# Reshaping a nanobody against a DUF695 domain

Let us start with a phenylalanine. It sits on a β-strand, next in sequence to an aspartate and near a helix bearing a methionine, so that greasy side chains, backbone groups and negative charge lie close together. This site belongs to our target, a DUF695 domain-containing protein from Sphingomonadales.

Here is the target sequence: MGLHGPSLSRYRSGMPSSADRALYSNLVIIRWQYADANAGALPDDDTLERMTEFEDAVLEAADHEKYWGSGVAVLTENGVREWRFYTPDTSEFMDNFNRVLADKDAYPIDFQVFDDPEWIALAELQSAQSDGDGDDEDI

And here is the starting binder, a nanobody of 116 residues: QLQLVESGGGLVQAGGSMRLSCAASGSISNYMMGWHRQAPGKQRELVAAILGDWTDYDDSVKGRFTISRDNTKNTVYLQMNSLKVEDTAVYYCARGINPYGGAYYWGQGTQVTVSS

Structure prediction before any mutation:
Amino acid sequence: MGLHGPSLSRYRSGMPSSADRALYSNLVIIRWQYADANAGALPDDDTLERMTEFEDAVLEAADHEKYWGSGVAVLTENGVREWRFYTPDTSEFMDNFNRVLADKDAYPIDFQVFDDPEWIALAELQSAQSDGDGDDEDI
Amino acid sequence: QLQLVESGGGLVQAGGSMRLSCAASGSISNYMMGWHRQAPGKQRELVAAILGDWTDYDDSVKGRFTISRDNTKNTVYLQMNSLKVEDTAVYYCARGINPYGGAYYWGQGTQVTVSS
Repeated sequence: MGLHGPSLSRYRSGMPSSADRALYSNLVIIRWQYADANAGALPDDDTLERMTEFEDAVLEAADHEKYWGSGVAVLTENGVREWRFYTPDTSEFMDNFNRVLADKDAYPIDFQVFDDPEWIALAELQSAQSDGDGDDEDI
Repeated sequence: QLQLVESGGGLVQAGGSMRLSCAASGSISNYMMGWHRQAPGKQRELVAAILGDWTDYDDSVKGRFTISRDNTKNTVYLQMNSLKVEDTAVYYCARGINPYGGAYYWGQGTQVTVSS
């Protein structure tokens, strides 16, 4: 018996040029654990409100300013919501991220950073959506 | 579960140096790591953080303390120079530090005592 939770995925459908990918070579993943992995739930309304406040502040600034980060995915699954960015410079990303949130209460987030100059992580999300189009596996 | 174990604390005279180590039971290479401290009767405060090439420091330790990591050993370090009596505290290693002081995982702490 396995536990399955609902999942939601939102991600960029296209790819920038290879030169732009090589410039924005750092993948930053921000994770907010809102439930245990086997709880099988989406965030409740209070958590969603806080996530929306966070998301509006960070994604709007990154999309408007562009030079420090490009938001490419928001993934919700197994009690965790992730926001994924590519950035040319982790330090520039963190300095601007901190500036954008300076007047907000703390959020329960964790950070990871990976070198991904070919944007493999985004390509895998795009490919998984294509694979998951519901070819029949009944039997 | 991730385990974080601090070591290297002890007694040191003001003006001296000390290096703290934090050994992790699993990979930390891609995570934000940091050091916090708690002096008697005070709240725990962020001292230093590291994520990739990014580092940040509390103003009270800038220029004296240096955070670093050795990803092959799953270890984070805090080099503390020009120690002052006010640096006396229990120092905690942490993973998952947000910019405003929260963390998902904490070590047990190591005592640093700076005598005048």

None of these binders was made or assayed, so every structure and outcome is a computed prediction. Residues are numbered sequentially along each chain, without any antibody convention.

In the starting model, the binder's CDR1 ran along the target strand from Phe111 to Phe114. CDR2 met the helix around target Met94, and CDR3 reached target Asp110 and its surroundings. Each trial altered the best design so far, which I will call the reference.

## Trial 1: Leu51→Ile and Arg95→Trp

Binder Leu51, in CDR2, lay against target Thr90, Met94, Phe111, Gln112 and Val113, while binder Arg95, in CDR3, formed a salt bridge with target Asp110. Predicted binding by the Leu51→Ile, Arg95→Trp variant resembled that of the reference, which stayed in place.

Ile51 still touched target Met94, Phe111 and Val113, but Trp95 found no lasting partner. This suggests that the salt bridge was dispensable, although the two changes could have offset each other.

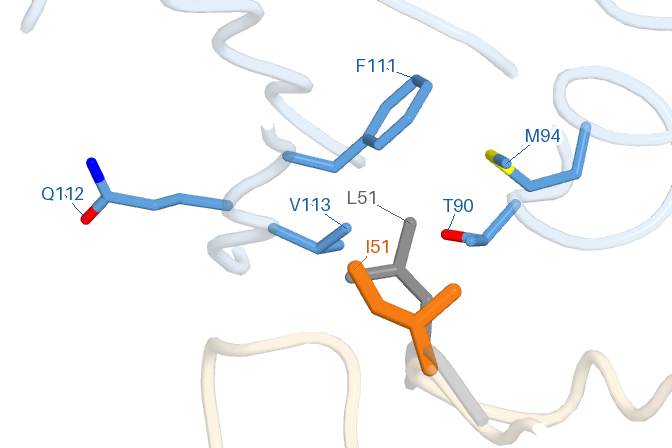
Leu51→Ile is shown with the old side chain in gray, the new one in orange, and target Thr90, Met94, Phe111, Gln112 and Val113 in blue. Each close-up shows one of several predicted models, with close polar atoms joined by dashes; the text follows the consensus of the predictions, so the two can differ.

## Trial 2: Asp53→Asn

Binder Asp53, in CDR2, only grazed target Ser91. Here it was Asp53→Asn being evaluated, and the result was predicted to bind more tightly than the reference. It became the new reference.

Asn53 rested against target Ser91 and hydrogen-bonded to its backbone and to target Asp89. The likely reason is that an amide can donate hydrogen bonds where a carboxylate cannot, and brings no negative charge toward the target's aspartate.

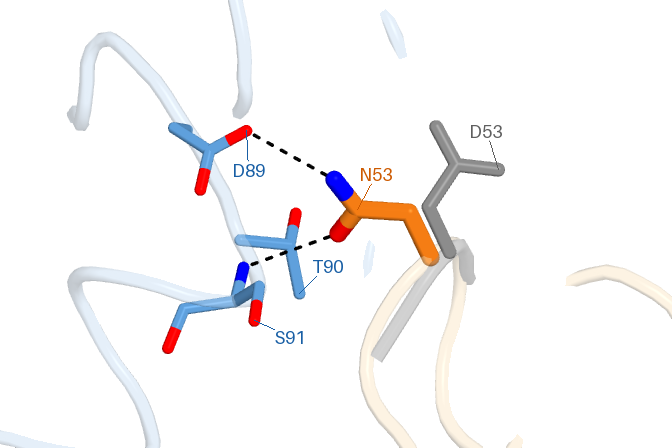
Asp53→Asn is shown beside target Asp89, Thr90 and Ser91.

## Trial 3: Tyr104→Arg

Over in CDR3, binder Tyr104 leaned on target Asp110. The predicted affinity conferred by Tyr104→Arg trailed that of the reference, and the change was dropped.

Arg104 formed a salt bridge with target Asp110 and a hydrogen bond with target Gln33, but it also approached the positive charge of target Arg31. Repulsion, or the cost of stripping water from a charged group, may have outweighed the gains.

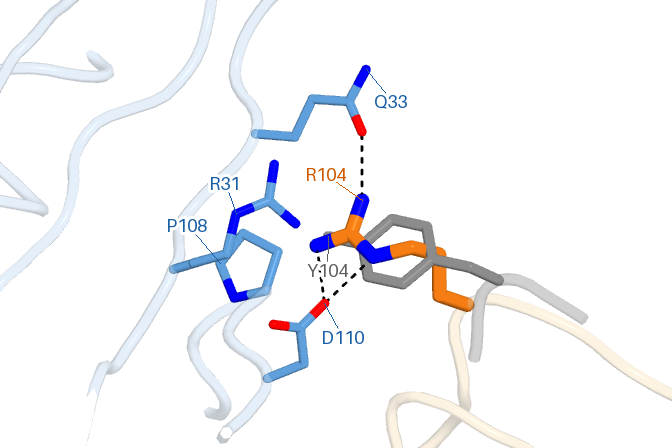
Tyr104→Arg is shown with target Arg31, Gln33, Pro108 and Asp110.

## Trial 4: Leu51→Trp

Recall that binder Leu51 spanned helix and strand, touching target Met94, Phe111 and Val113 among others. The Leu51→Trp variant's affinity was estimated to be lower than that of the reference, so leucine stayed.

Tryptophan kept the old contacts and reached target Val28 and Phe93 too, while binder Asn53 gained hydrogen bonding to target Thr90. Those contacts do not explain the loss, though the bulky ring may have fitted only with strain.

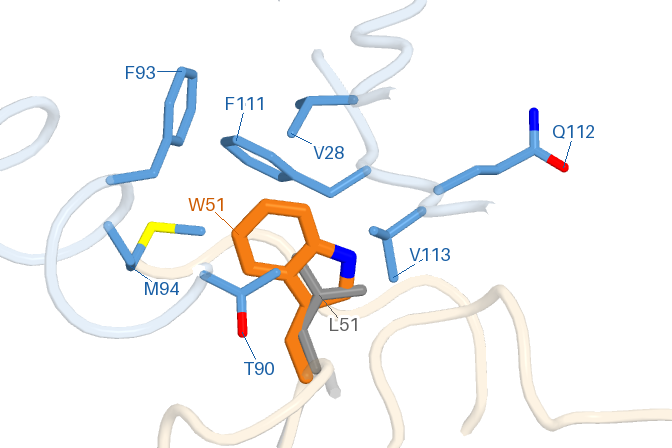
Leu51→Trp is shown among target residues including Val28, Phe93, Met94, Phe111 and Val113.

## Trial 5: Asn30→Gly

Binder Asn30, in CDR1, touched target Phe114 and used both its backbone and its side chain to hydrogen-bond to the backbone of target Val113. In the prediction, variant Asn30→Gly behaved as a binder equivalent to the reference, and it was not adopted.

Glycine preserved only the bond between the backbones. We can infer that the asparagine side chain added little overall.

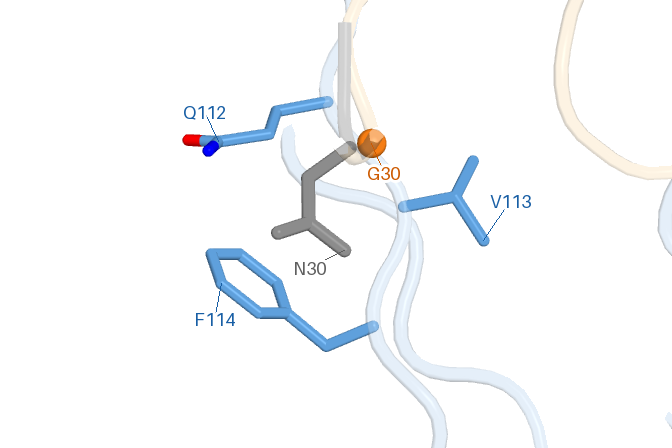
Asn30→Gly is shown alongside target Gln112, Val113 and Phe114.

## Trial 6: Met32→Leu and Gly96→Asp

Binder Met32, in CDR1, lay against target Phe111 and shared a backbone hydrogen bond with it, while binder Gly96, in CDR3, just brushed target Asp110. Computed binding by the Met32→Leu, Gly96→Asp variant trailed far behind that of the reference, and both changes were discarded.

Leu32 still touched target Phe111 but lacked the backbone bond, and Asp96 remained at the fringe of target Asp110. Neighbouring carboxylates may have repelled each other, or branched leucine may have fitted less well than flexible methionine. This trial cannot separate the two.

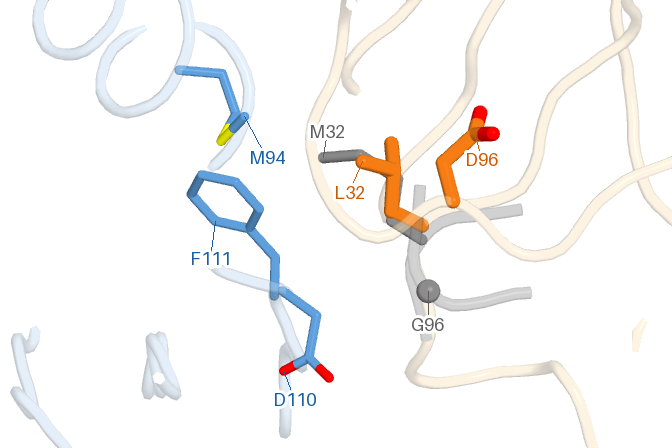
Met32→Leu and Gly96→Asp are shown with target Met94, Asp110 and Phe111.

## Trial 7: Tyr104→Gln

Binder Tyr104 was still resting on target Asp110. This time it was Tyr104→Gln being evaluated, and the result was expected to bind about as tightly as the reference. Tyrosine was retained.

Gln104 hydrogen-bonded to target Asp110. Apparently the ring was not essential, and a neutral polar group could serve where arginine had fallen short.

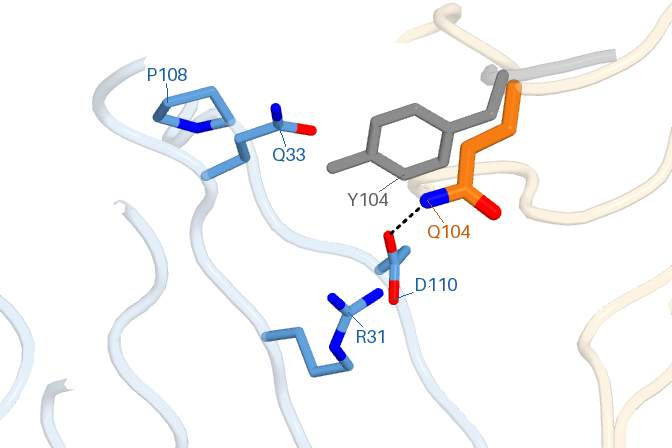
Tyr104→Gln is shown near target Arg31, Gln33, Pro108 and Asp110.

## Trial 8: Asn53→Ser

Binder Asn53 held target Asp89 and the backbone of target Ser91 through hydrogen bonds. The modelled affinity conferred by Asn53→Ser fell below that of the reference, so asparagine stayed.

Serine only skimmed target Asp89, Thr90 and Ser91. It was probably too short to make the same bonds, and new contacts in CDR3 did not make up the difference.

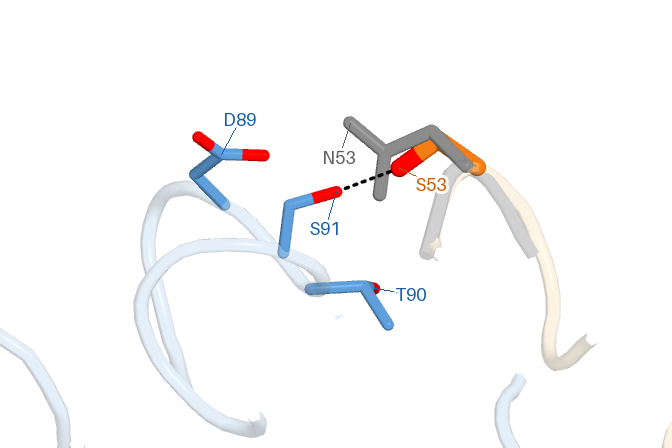
Asn53→Ser is shown next to target Asp89, Thr90 and Ser91.

## Trial 9: Met32→Arg and Asn53→His

Binder Met32 sat against target Phe111, and binder Asn53 bonded to target Asp89 and Ser91. The Met32→Arg, Asn53→His variant's affinity was estimated to be far lower than that of the reference, and it was set aside.

The variant could not be placed reliably on the target, so there are no new contacts to read. A charge on the greasy patch or a ring in place of the amide could each have done harm.

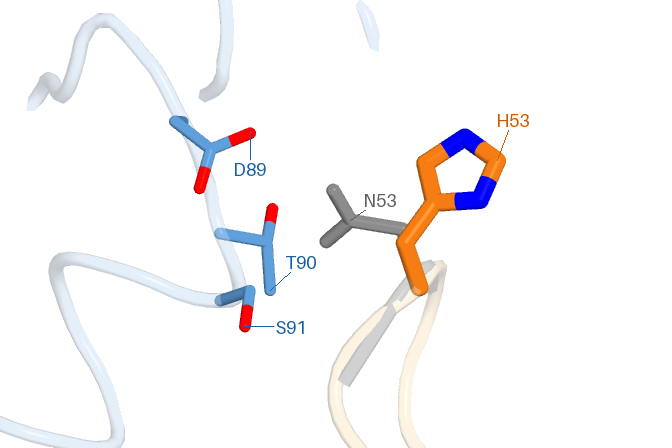
Asn53→His is shown with target Asp89, Thr90 and Ser91, with the variant laid onto the earlier design's pose.

## Trial 10: Gly96→Leu

Binder Gly96 had only a glancing contact with target Asp110. Variant Gly96→Leu behaved, in the prediction, as an improved binder, and it became the reference.

Leu96 itself made no persistent contact with the target, but binder Tyr104 gained a hydrogen bond to target Asp110. The effect was plausibly indirect, since replacing glycine restricts a backbone and an uncharged side chain might have steadied CDR3.

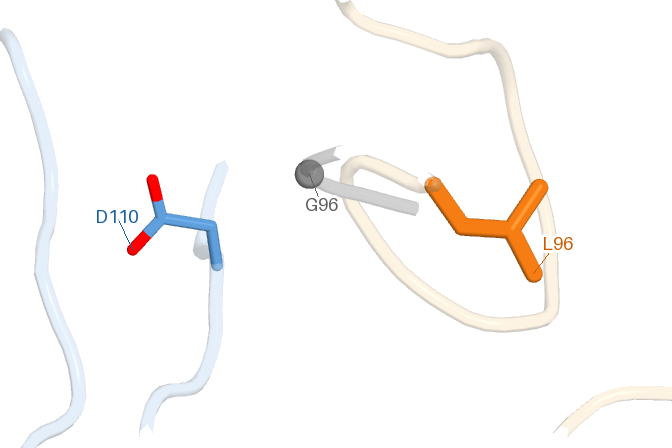
Gly96→Leu is shown with target Asp110.

## Trial 11: Tyr104→Arg

Binder Tyr104 now both touched target Asp110 and hydrogen-bonded to it. On this background, predicted binding by the Tyr104→Arg variant trailed that of the reference by a wide margin, and tyrosine stayed.

The salt bridge with target Asp110 formed again, but binder Asn98 lost its hold on target Ile109 and Phe111. No close approach to target Arg31 appeared this time, so that repulsion cannot be the whole story. Arginine may also have unsettled the loop.

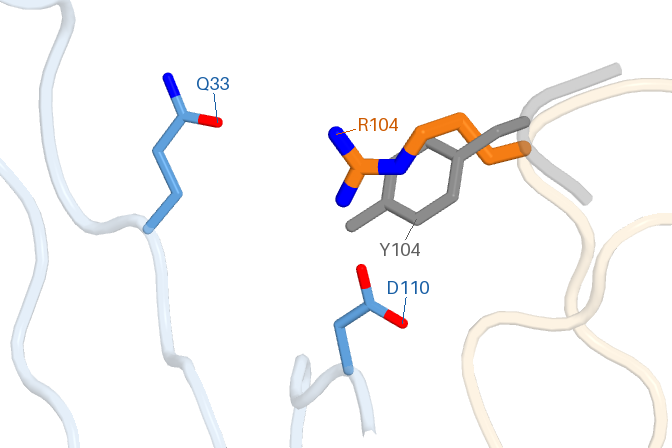
Tyr104→Arg is shown beside target Gln33 and Asp110.

## Trial 12: Tyr100→Arg

Binder Tyr100, in CDR3, lay against Ala106 in a target loop. It was Tyr100→Arg that came under evaluation, and the result was a looser predicted binder than the reference. It was not kept.

Arginine still touched target Ala106 and added hydrogen bonds to the backbones of target Leu101 and Lys104. The contacts leave the decline unexplained, although such bonds may gain little when they merely replace bonds to water.

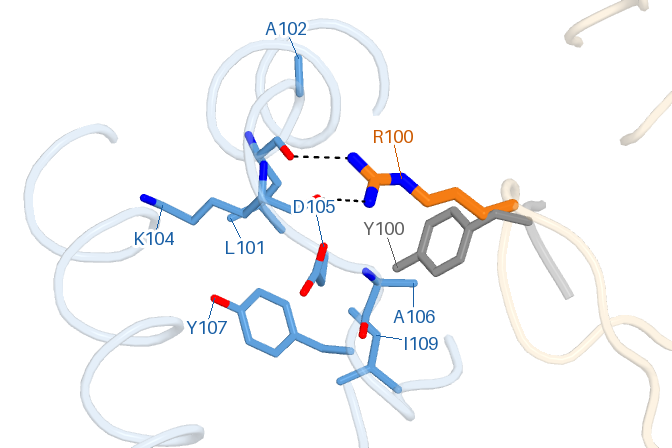
Tyr100→Arg is shown among target residues including Leu101, Lys104 and Ala106.

## Trial 13: Asp56→Lys and Pro99→Val

Binder Asp56, in CDR2, had no regular partner on the target, and binder Pro99, in CDR3, only grazed target Phe111. The computed affinity conferred by Asp56→Lys with Pro99→Val exceeded that of the reference, and both were carried forward.

Neither new residue settled against the target, and binder Leu51 lost touch with target Thr90, so the contacts do not account for the gain. Lysine might suit this acidic target from a distance, or valine might relax the loop, but neither can be credited alone.

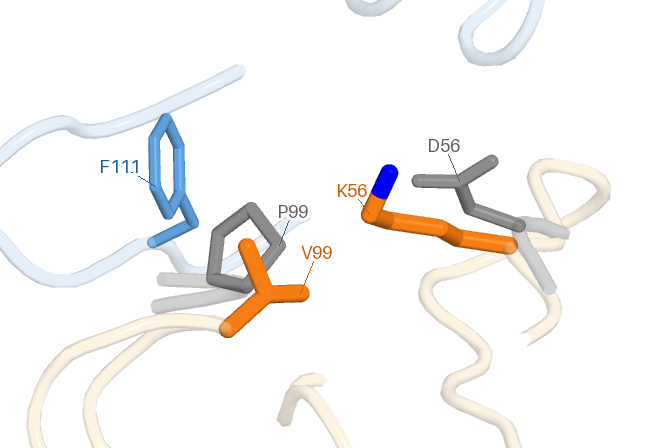
Pro99→Val and Asp56→Lys are shown with target Phe111.

## Trial 14: Asn98→Leu

Binder Asn98, in CDR3, touched target Phe111 and hydrogen-bonded to the backbone of target Ile109. The Asn98→Leu variant's affinity was estimated to be much lower than that of the reference, and the change was rejected.

Leucine touched both residues and made a backbone-to-backbone bond with target Ile109. Meanwhile, target Asp110 lost its hydrogen bond with binder Tyr104 and regained the salt bridge with binder Arg95. The amide probably anchored the loop in a way that a hydrocarbon side chain could not.

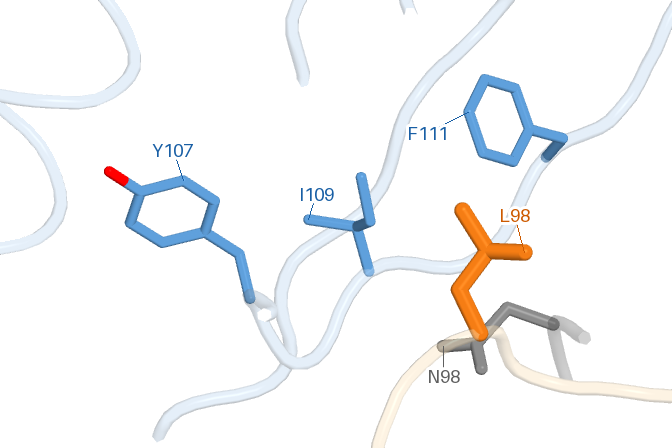
Asn98→Leu is shown near target Tyr107, Ile109 and Phe111.

## Trial 15: Met32→Phe and Leu51→Gly

Binder Met32 and Leu51 both met target Phe111, with the leucine also covering target Met94 and Val113. Variant Met32→Phe, Leu51→Gly was modelled as a severely compromised binder, and the reference stood.

Its position on the target was too uncertain to interpret. Glycine may have left a hollow over the hydrophobic patch, phenylalanine may have crowded it, or both.

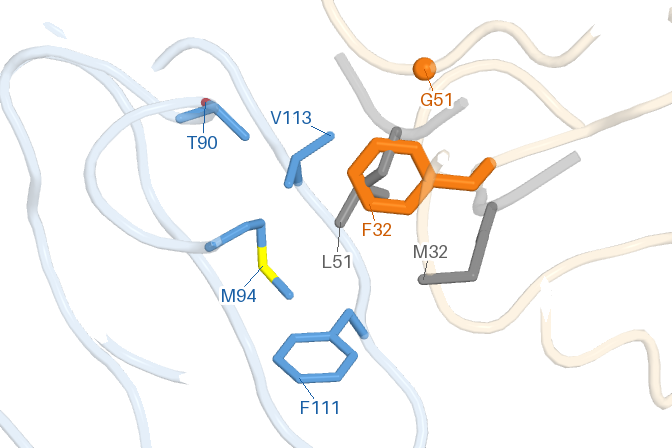
Met32→Phe and Leu51→Gly are shown with target Thr90, Met94, Phe111 and Val113.

## Trial 16: Asn53→Asp and Ile97→Ser

Binder Asn53 still bonded to target Asp89 and Ser91, while binder Ile97, in CDR3, lightly brushed target Ile109, Asp110 and Phe111. Predicted binding by the Asn53→Asp, Ile97→Ser variant fell far short of that of the reference, and neither change was kept.

Asp53 lost the amide's hydrogen bonds, and Ser97 stayed at the margin. Binder Asn98 and Tyr104 lost their hydrogen bonds to the target as well. Trial 2 suggests that restoring aspartate caused part of the loss, and serine may have added to it by loosening CDR3.

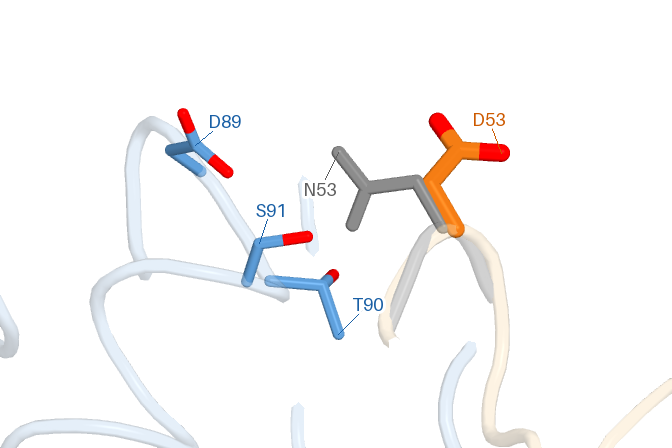
Asn53→Asp is shown beside target Asp89, Thr90 and Ser91.

## Trial 17: Val99→Leu

Binder Val99 had no lasting contact with the target. Here it was Val99→Leu being evaluated, and the result was predicted to be about as tight a binder as the reference, so valine remained.

Leucine found no partner either, which probably explains why its extra carbon mattered so little.

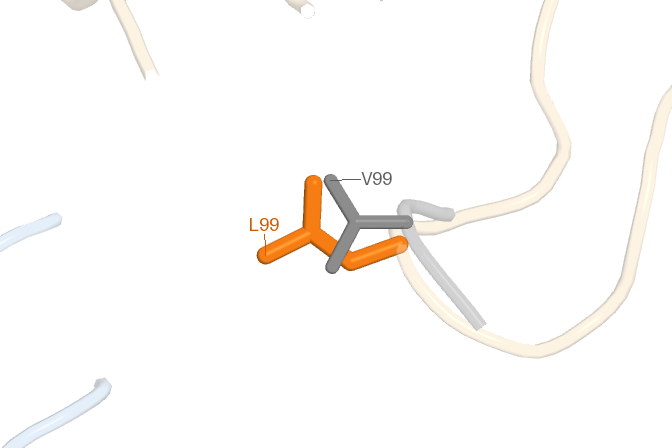
Val99→Leu is shown with no target residue close enough to be drawn.

## The design with Asp53→Asn, Asp56→Lys, Gly96→Leu and Pro99→Val

The best design overall was the one from trial 13. It was predicted to bind far better than the starting nanobody, and its interface was modelled with confidence.

Here is its sequence: QLQLVESGGGLVQAGGSMRLSCAASGSISNYMMGWHRQAPGKQRELVAAILGNWTKYDDSVKGRFTISRDNTKNTVYLQMNSLKVEDTAVYYCARLINVYGGAYYWGQGTQVTVSS

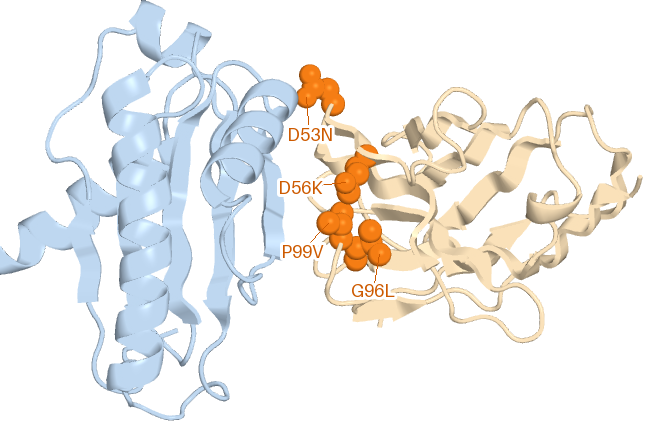
The whole final complex is shown with the target in pale blue, the binder in pale orange, and the side chains that differ from the start as orange spheres.

So what did this target want? At the centre, the predictions favored medium-sized hydrophobic side chains, with binder Met32 on target Phe111 and binder Leu51 across target Met94, Phe111 and Val113. Binder position 30 paired with the target strand through its backbone and could do without a side chain. Binder Tyr31 touched target Gln112, and binder Trp54 lay on the helix and bonded to target Asp95, though neither was ever varied.

Around that centre, the predictions favored neutral hydrogen-bonding groups. They preferred asparagine at binder position 53 for target Asp89 and Ser91, asparagine at 98 for the backbone of target Ile109, and tyrosine at 104 for target Asp110, with glutamine comparable when it was tried. Away from direct contact, they favored binder Leu96 and the combination of Lys56 with Val99.

They argued against tryptophan at binder position 51, aspartate or serine at 53, leucine at 98, and arginine at 100 or 104. Every replacement of binder Met32 also fared badly, though always alongside another change. On this surface, an added contact or salt bridge was no guarantee of tighter predicted binding.